The target is a DnaD domain-containing protein from Bacteroidota.

Target sequence: MELFPPLSGFYQAIADDARIGSTHISIYMALLQQWNINGGKNPVEIERILIMKAAKINARHTYNKCINELHEFGYILYEPAPNGSINSRIFLNKCEM

Starting binder sequence: SLTLRSVVEEVRRKARENPPIDYINIVFEGFIAFADARRREGKSLDSKLTKEAEKLFIEAVEQ

The two are predicted to dock like this:
Amino acid sequence: MELFPPLSGFYQAIADDARIGSTHISIYMALLQQWNINGGKNPVEIERILIMKAAKINARHTYNKCINELHEFGYILYEPAPNGSINSRIFLNKCEM
Amino acid sequence: SLTLRSVVEEVRRKARENPPIDYINIVFEGFIAFADARRREGKSLDSKLTKEAEKLFIEAVEQ
Repeated sequence: MELFPPLSGFYQAIADDARIGSTHISIYMALLQQWNINGGKNPVEIERILIMKAAKINARHTYNKCINELHEFGYILYEPAPNGSINSRIFLNKCEM
Repeated sequence: SLTLRSVVEEVRRKARENPPIDYINIVFEGFIAFADARRREGKSLDSKLTKEAEKLFIEAVEQ
């Protein structure tokens, strides 16, 4: 059984990517949880604190570094909130791009 | 520390206690728990180990 394409795409993409570590994987899985709750649709609105809690990340700096690296490396499209009062947006595309 | 075998057993237990619609979330939680254990032990989590974990978690929810 294939769980669903975004997990398979992410897995295939990181196969040769030594830059991806356990923290990146934890955050990406927490983002996939939110994507699934959102009915499998992009974009997903996220709250940093809730994602950190789900991913078991205690330091904001660690979270910020890894989520920006996921964006830089092409695993997500990360749109920070336009102001501090609304949630950020994440696009979880299949890693085929 | 939590090992891959221990996480797999927890995934299996949760799958037995929950309807199949929840299995994908149980797998995600398994990855998070395993990654957390690797971080606490100062160990890496490369693509090969992640692939093995995926295989085992999928098998666990299907049992």

All structures and binding effects described here are computed predictions, not measurements.

The first candidate changes the binder's Glu29 to Tyr, Phe31 to Met and Asp36 to Trp, all in helix 2. Glu29 grazes the target's Gln33, Phe31 rests on its Met29, and Asp36 lies against its Lys56. The variant's predicted grip is far looser than before. It has no reliable docked position, so the damage cannot be traced to any one contact.

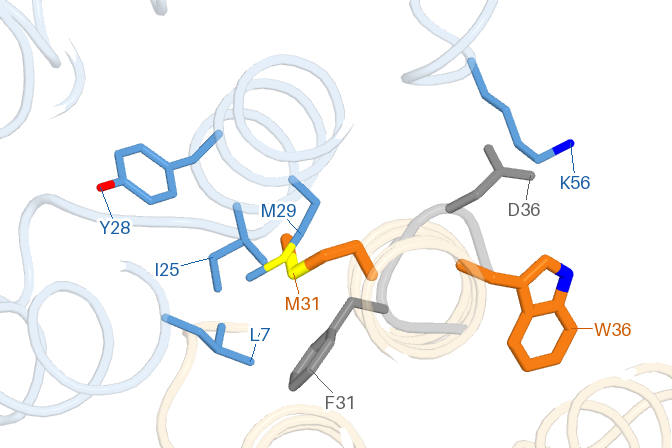
Phe31 to Met and Asp36 to Trp, overlaid on the earlier pose near target Met29 and Lys56, with old side chains gray, new ones orange and target residues blue. Each close-up shows one of several predicted models, with close polar atoms joined by dashes; the discussion ignores those that don't recur across predictions.

Again from the start, the next candidate combines Arg39 to Lys, Thr50 to Val and Ile58 to Leu. Arg39, in helix 2, hydrogen-bonds to the target's Ser26 and to the backbone of its Ser22, Ala55 and Lys56. The other two, in helix 3, only skim the target. Modelled binding moves downward, and no clear pose emerges. Lysine keeps the charge but probably cannot reproduce arginine's spread of hydrogen bonds.

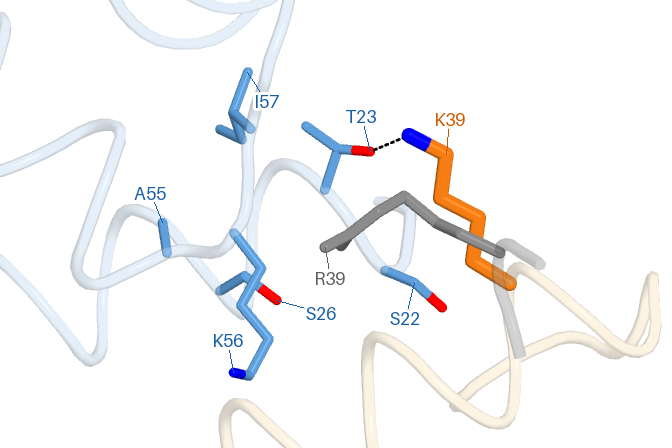
Arg39 to Lys, near target Ser22, Ser26, Ala55 and Lys56.

Glu54 to Arg and Ile58 to Thr both alter helix 3, where Glu54 brushes the target's Leu7 and Tyr11, and Ile58 its Leu3. Under these edits, predicted binding is much worse. The binder's placement is uncertain, though a long, charged arginine may be a poor match for such greasy neighbors.

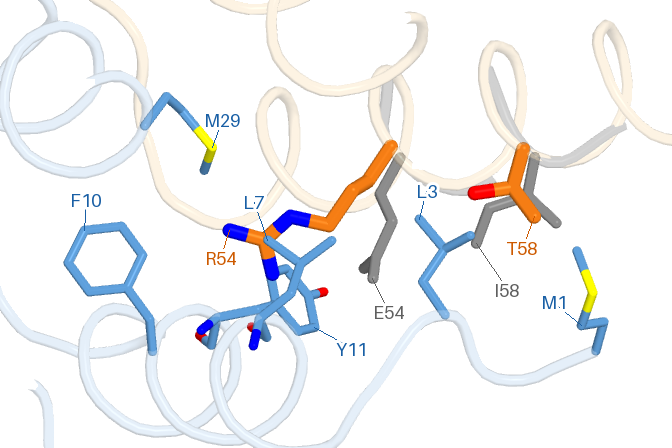
Glu54 to Arg and Ile58 to Thr, overlaid on the earlier pose near target Leu3, Leu7 and Tyr11.

Next come Asn25 to Leu, Arg39 to Pro and Glu62 to Ile. Asn25 hydrogen-bonds to the target's Gln33, Arg39 holds the target's backbone, and Glu62 has no lasting partner. This variant is expected to bind far less tightly than the start and finds no convincing pose. Proline cannot make arginine's hydrogen bonds and may also distort helix 2.

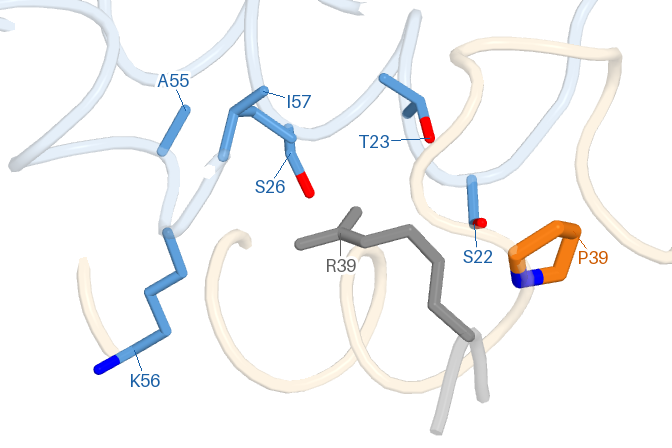
Arg39 to Pro, overlaid on the earlier pose near target Ser22, Ser26 and Lys56.

Another candidate joins Asn25 to Tyr and Arg39 to Lys, at those same hydrogen-bonding positions, with Ser47 to Gly. Ser47, in helix 3, sits against the target's Ile14 and Ala15 and bonds to the latter's backbone. The computed direction for binding is steeply downward. There is no dependable pose to inspect, but disturbing several polar anchors at once is a plausible cause.

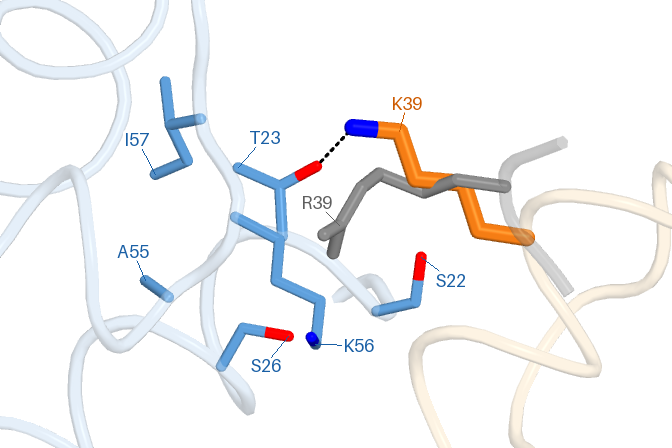
Arg39 to Lys, with target Ser22, Thr23, Ser26 and Lys56.

Ile24 to Glu, Phe28 to Gln and Asp36 to Ser run along helix 2. Ile24 touches the target's Phe4, Phe28 covers its Met29, Leu32 and Gln33, and Asp36 meets its Lys56. Modelled with the target, the variant appears a much weaker binder, with no settled position. Placing a charge beside nonpolar target residues may be part of the cost.

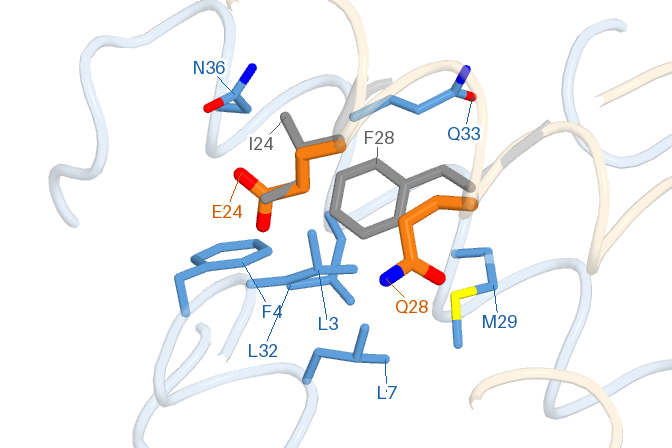
Phe28 to Gln and Ile24 to Glu, overlaid on the earlier pose near target Phe4, Met29 and Leu32.

The same helix takes Glu29 to Thr, Ile32 to Tyr and Ala35 to Leu. Glu29 just reaches the target's Gln33, Ile32 nestles among its Met29, Ala30, Ala54, Ala55 and Lys56, and Ala35 contacts its Ser22. The predicted grip is far looser than before. No trustworthy pose results, perhaps because the larger side chains at 32 and 35 crowd a close fit.

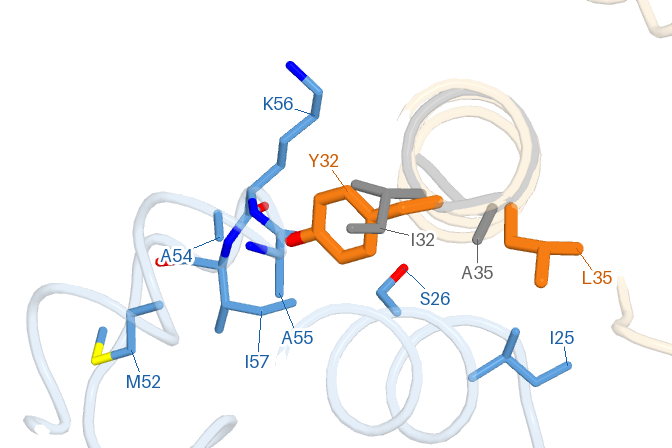
Ile32 to Tyr and Ala35 to Leu, overlaid on the earlier pose near target Ser26, Ala54, Ala55 and Lys56.

Still working from the start, a candidate pairs Phe28 to Thr with Thr50 to Ala. Phe28 lies across the target's Met29, Leu32 and Gln33, while Thr50 grazes its Tyr11, Ile14 and Ile25. Modelled binding moves sharply upward, and both edits carry forward into the best design so far.

Thr28 keeps the ring's partners and adds a hydrogen bond to target Gln33, while the binder's Asn25 switches its bond from that residue to target Asn36. Ala50 settles against target Tyr11. Threonine, with both a methyl and a hydroxyl, plausibly suits this partly polar patch, though the two edits cannot be credited separately.

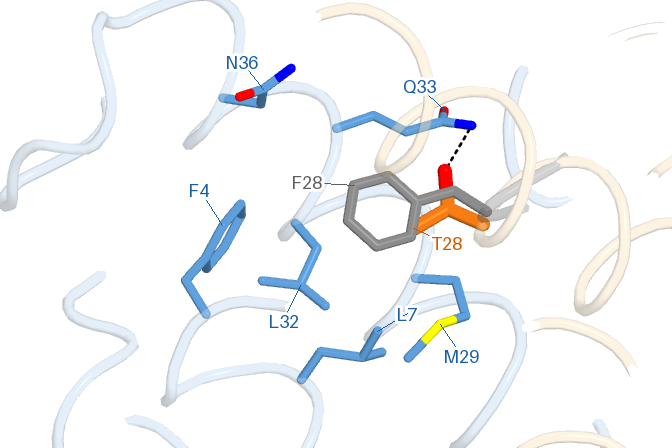
Phe28 to Thr, near target Met29, Leu32, Gln33 and Asn36.

Onto that design go Glu29 to Asp, Ser47 to Thr and Glu54 to Leu. Glu29 brushes the target's Gln33, Ser47 bonds to the backbone of its Ala15, and Glu54 now leans on its Tyr11. Under these edits, predicted binding is much better, and all three join the best design so far.

The pose shifts. Asp29 hydrogen-bonds to target Gln33, and Leu54 fits against target Phe10, Tyr11 and Met29. The binder's Phe31 gains contact with target Ile25 and Ser26, while Thr47 gives up the backbone bond. Replacing a charge with leucine in a hydrophobic patch probably helps, but the new hydrogen bond and the shift may matter too.

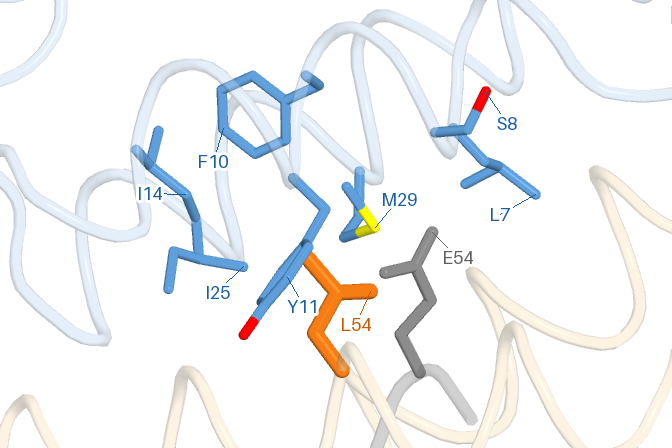
Glu54 to Leu, near target Phe10, Tyr11 and Met29.

From there, a candidate makes the edits Ile24 to Pro, Asp29 to Val and Ile58 to Ala. Ile24 now sits among the target's Pro6, Leu7, Leu32, Trp35 and Asn36, Asp29 bonds to its Gln33, and Ile58 touches its Leu7. The variant is expected to bind far less tightly than the best design so far. Pro24 and Ala58 trade their partners for target Phe4 and Tyr11 respectively, and neither Val29 nor Thr28 bonds to Gln33. Lost packing and lost hydrogen bonds likely both contribute.

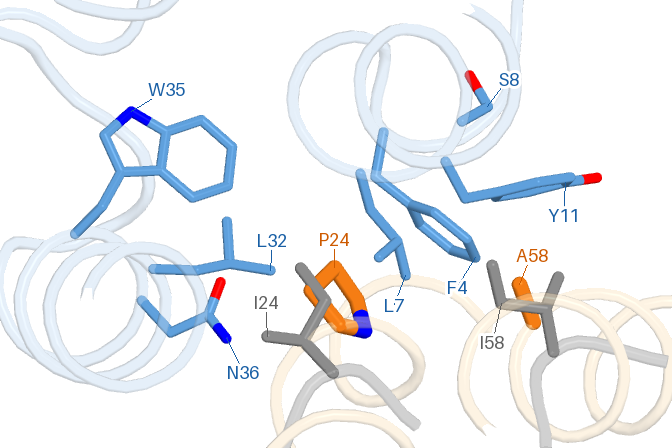
Ile24 to Pro and Ile58 to Ala, near target Phe4, Leu7, Tyr11 and Trp35.

The next edits are Tyr23 to Phe, Asp36 to Ala and Leu45 to Phe. Tyr23 rests on the target's Phe4 and Asp36 on its Lys56. Leu45, in a loop, touches target Ser22 and bonds to it through its own backbone. Computed binding heads downward. The new residues keep those contacts, but the binder's Ile32 loses touch with target Ala30 and Ala55. That slippage, or removing a negative charge beside Lys56, could be responsible.

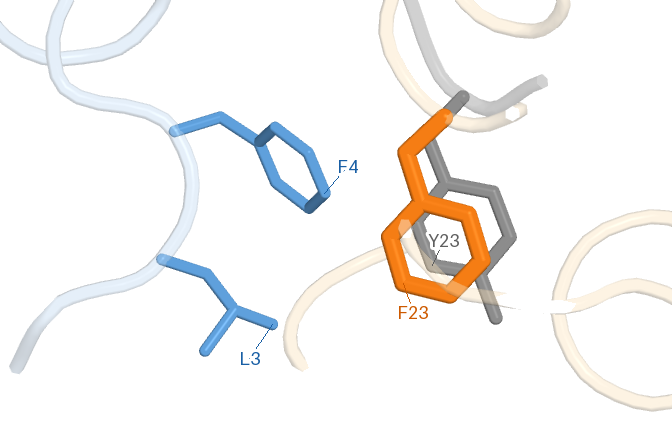
Tyr23 to Phe, near target Leu3 and Phe4.

Ile24 to Ala and Leu45 to Val shorten the side chain lodged between the target's Leu7, Leu32 and Trp35 and the one beside its Ser22. In the modelled complex, this looks like a much weaker binder. Ala24 reaches only target Phe4, and Val45 keeps just the backbone bond. As with proline at 24, the binder's Thr28 loses its contact with target Leu32 and its bond to Gln33, which suggests that Ile24 helps seat this stretch of helix. A new salt bridge from Asp36 to target Lys56 does not compensate.

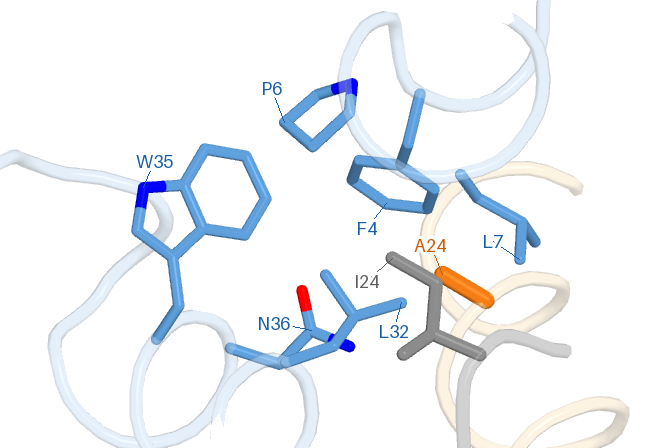
Ile24 to Ala, near target Pro6, Leu7, Leu32 and Trp35.

Phe31 to Arg comes with Lys55 to Val. Phe31 presses on the target's Ile25, Ser26 and Met29, and Lys55, in helix 3, on its Tyr11. The predicted grip is far looser than that of the best design so far. Val55 retains its partner, while Arg31 touches Ile25 and hydrogen-bonds to Ser26 but leaves Met29. The new bond probably cannot repay the cost of putting a charge on a largely nonpolar surface.

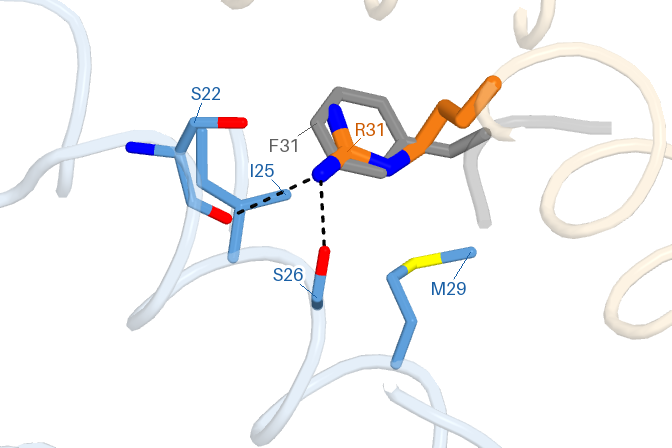
Phe31 to Arg, near target Ile25, Ser26 and Met29.

Tyr23 to Val and Glu62 to Leu change residues that meet the target's Phe4 from helices 2 and 3. Relative to the best design so far, modelled binding moves downward. Both replacements still touch Phe4, so the contacts do not explain the drop.

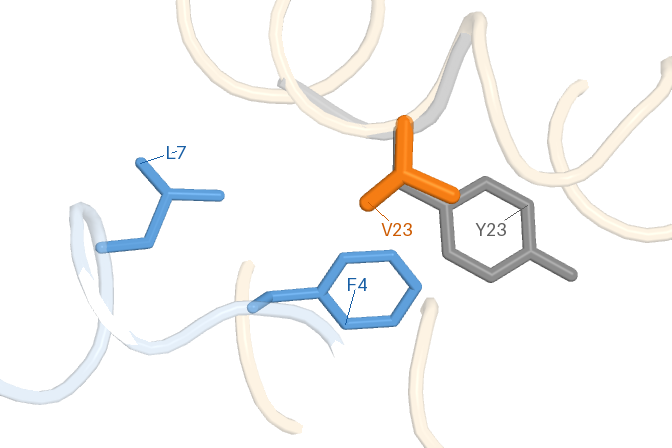
Tyr23 to Val, near target Phe4 and Leu7.

Another candidate carries Ile21 to Val, Ala35 to Glu and Asp36 to Thr in helix 2. Ile21 skims the target's Asn36 and Ala35 its Ser26, while Asp36 lies against its Lys56. Under these edits, predicted binding is worse. Val21 has no stable partner, Glu35 makes only glancing contact, and Thr36 stays on Lys56. The binder's Ile32 parts from target Ala30 and Ala54, so a looser fit there, or the lost charge at 36, may again be involved.

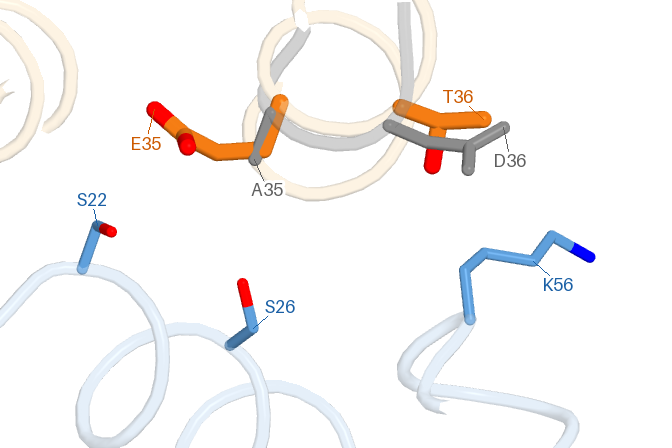
Ala35 to Glu and Asp36 to Thr, near target Ser22, Ser26 and Lys56.

Ile32 to Gln is paired with Arg39 to Lys. Ile32 fills the space between the target's Met29, Ala30, Ala54 and Ala55, and Arg39 bonds to the backbone of its Ala55 and Lys56. The variant is expected to bind less tightly than the best design so far. Both new side chains merely brush the target, although Asp36 gains a salt bridge to target Lys56. Glutamine is probably too polar for this niche, and lysine does not keep the backbone bonds.

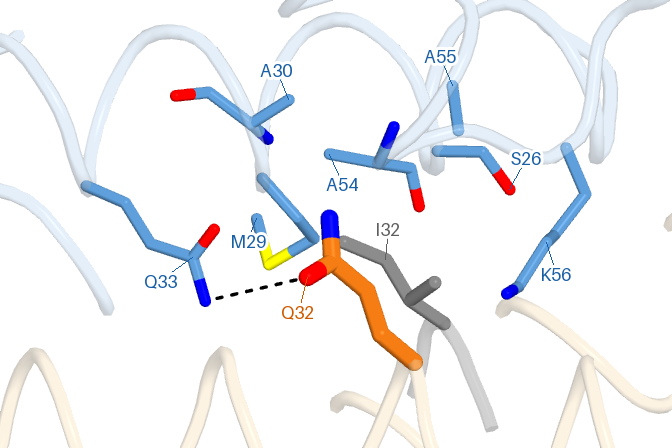
Ile32 to Gln, near target Met29, Ala30, Ala54 and Ala55.

The best design overall carries Phe28 to Thr, Glu29 to Asp, Ser47 to Thr, Thr50 to Ala and Glu54 to Leu. It is predicted to bind far better than the start, with a confidently modelled interface.

Its sequence: SLTLRSVVEEVRRKARENPPIDYINIVTDGFIAFADARRREGKSLDTKLAKEALKLFIEAVEQ

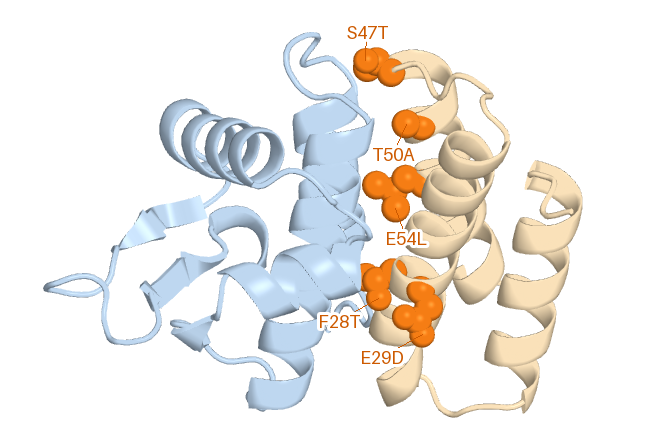
The whole final complex, with the target pale blue, the binder pale orange and side chains that differ from the start as orange spheres.

The predictions favor a binder that presents a hydrophobic face along helices 2 and 3. Ile24 fits among the target's Pro6, Leu7, Leu32 and Trp35, and Phe31 covers its Ile25 and Met29. Ile32 meets its Ala30, Ala54 and Ala55, and Leu54 lies against its Phe10 and Tyr11. Around that face, they favor short polar side chains, with Thr28 and Asp29 bonding to target Gln33 and Asn25 to target Asn36. They also favor keeping Arg39 for the target's backbone, Asp36 beside its Lys56 and Tyr23 on its Phe4, with a small alanine at binder position 50.

Because every candidate combines edits, the lesson for any single binder position is an inference. With that caution, the predictions argue against shrinking Ile24, placing charges at 24, 31 or 54, putting bulky or polar residues at 32 and 35, introducing proline into helix 2, or treating lysine as a substitute for Arg39.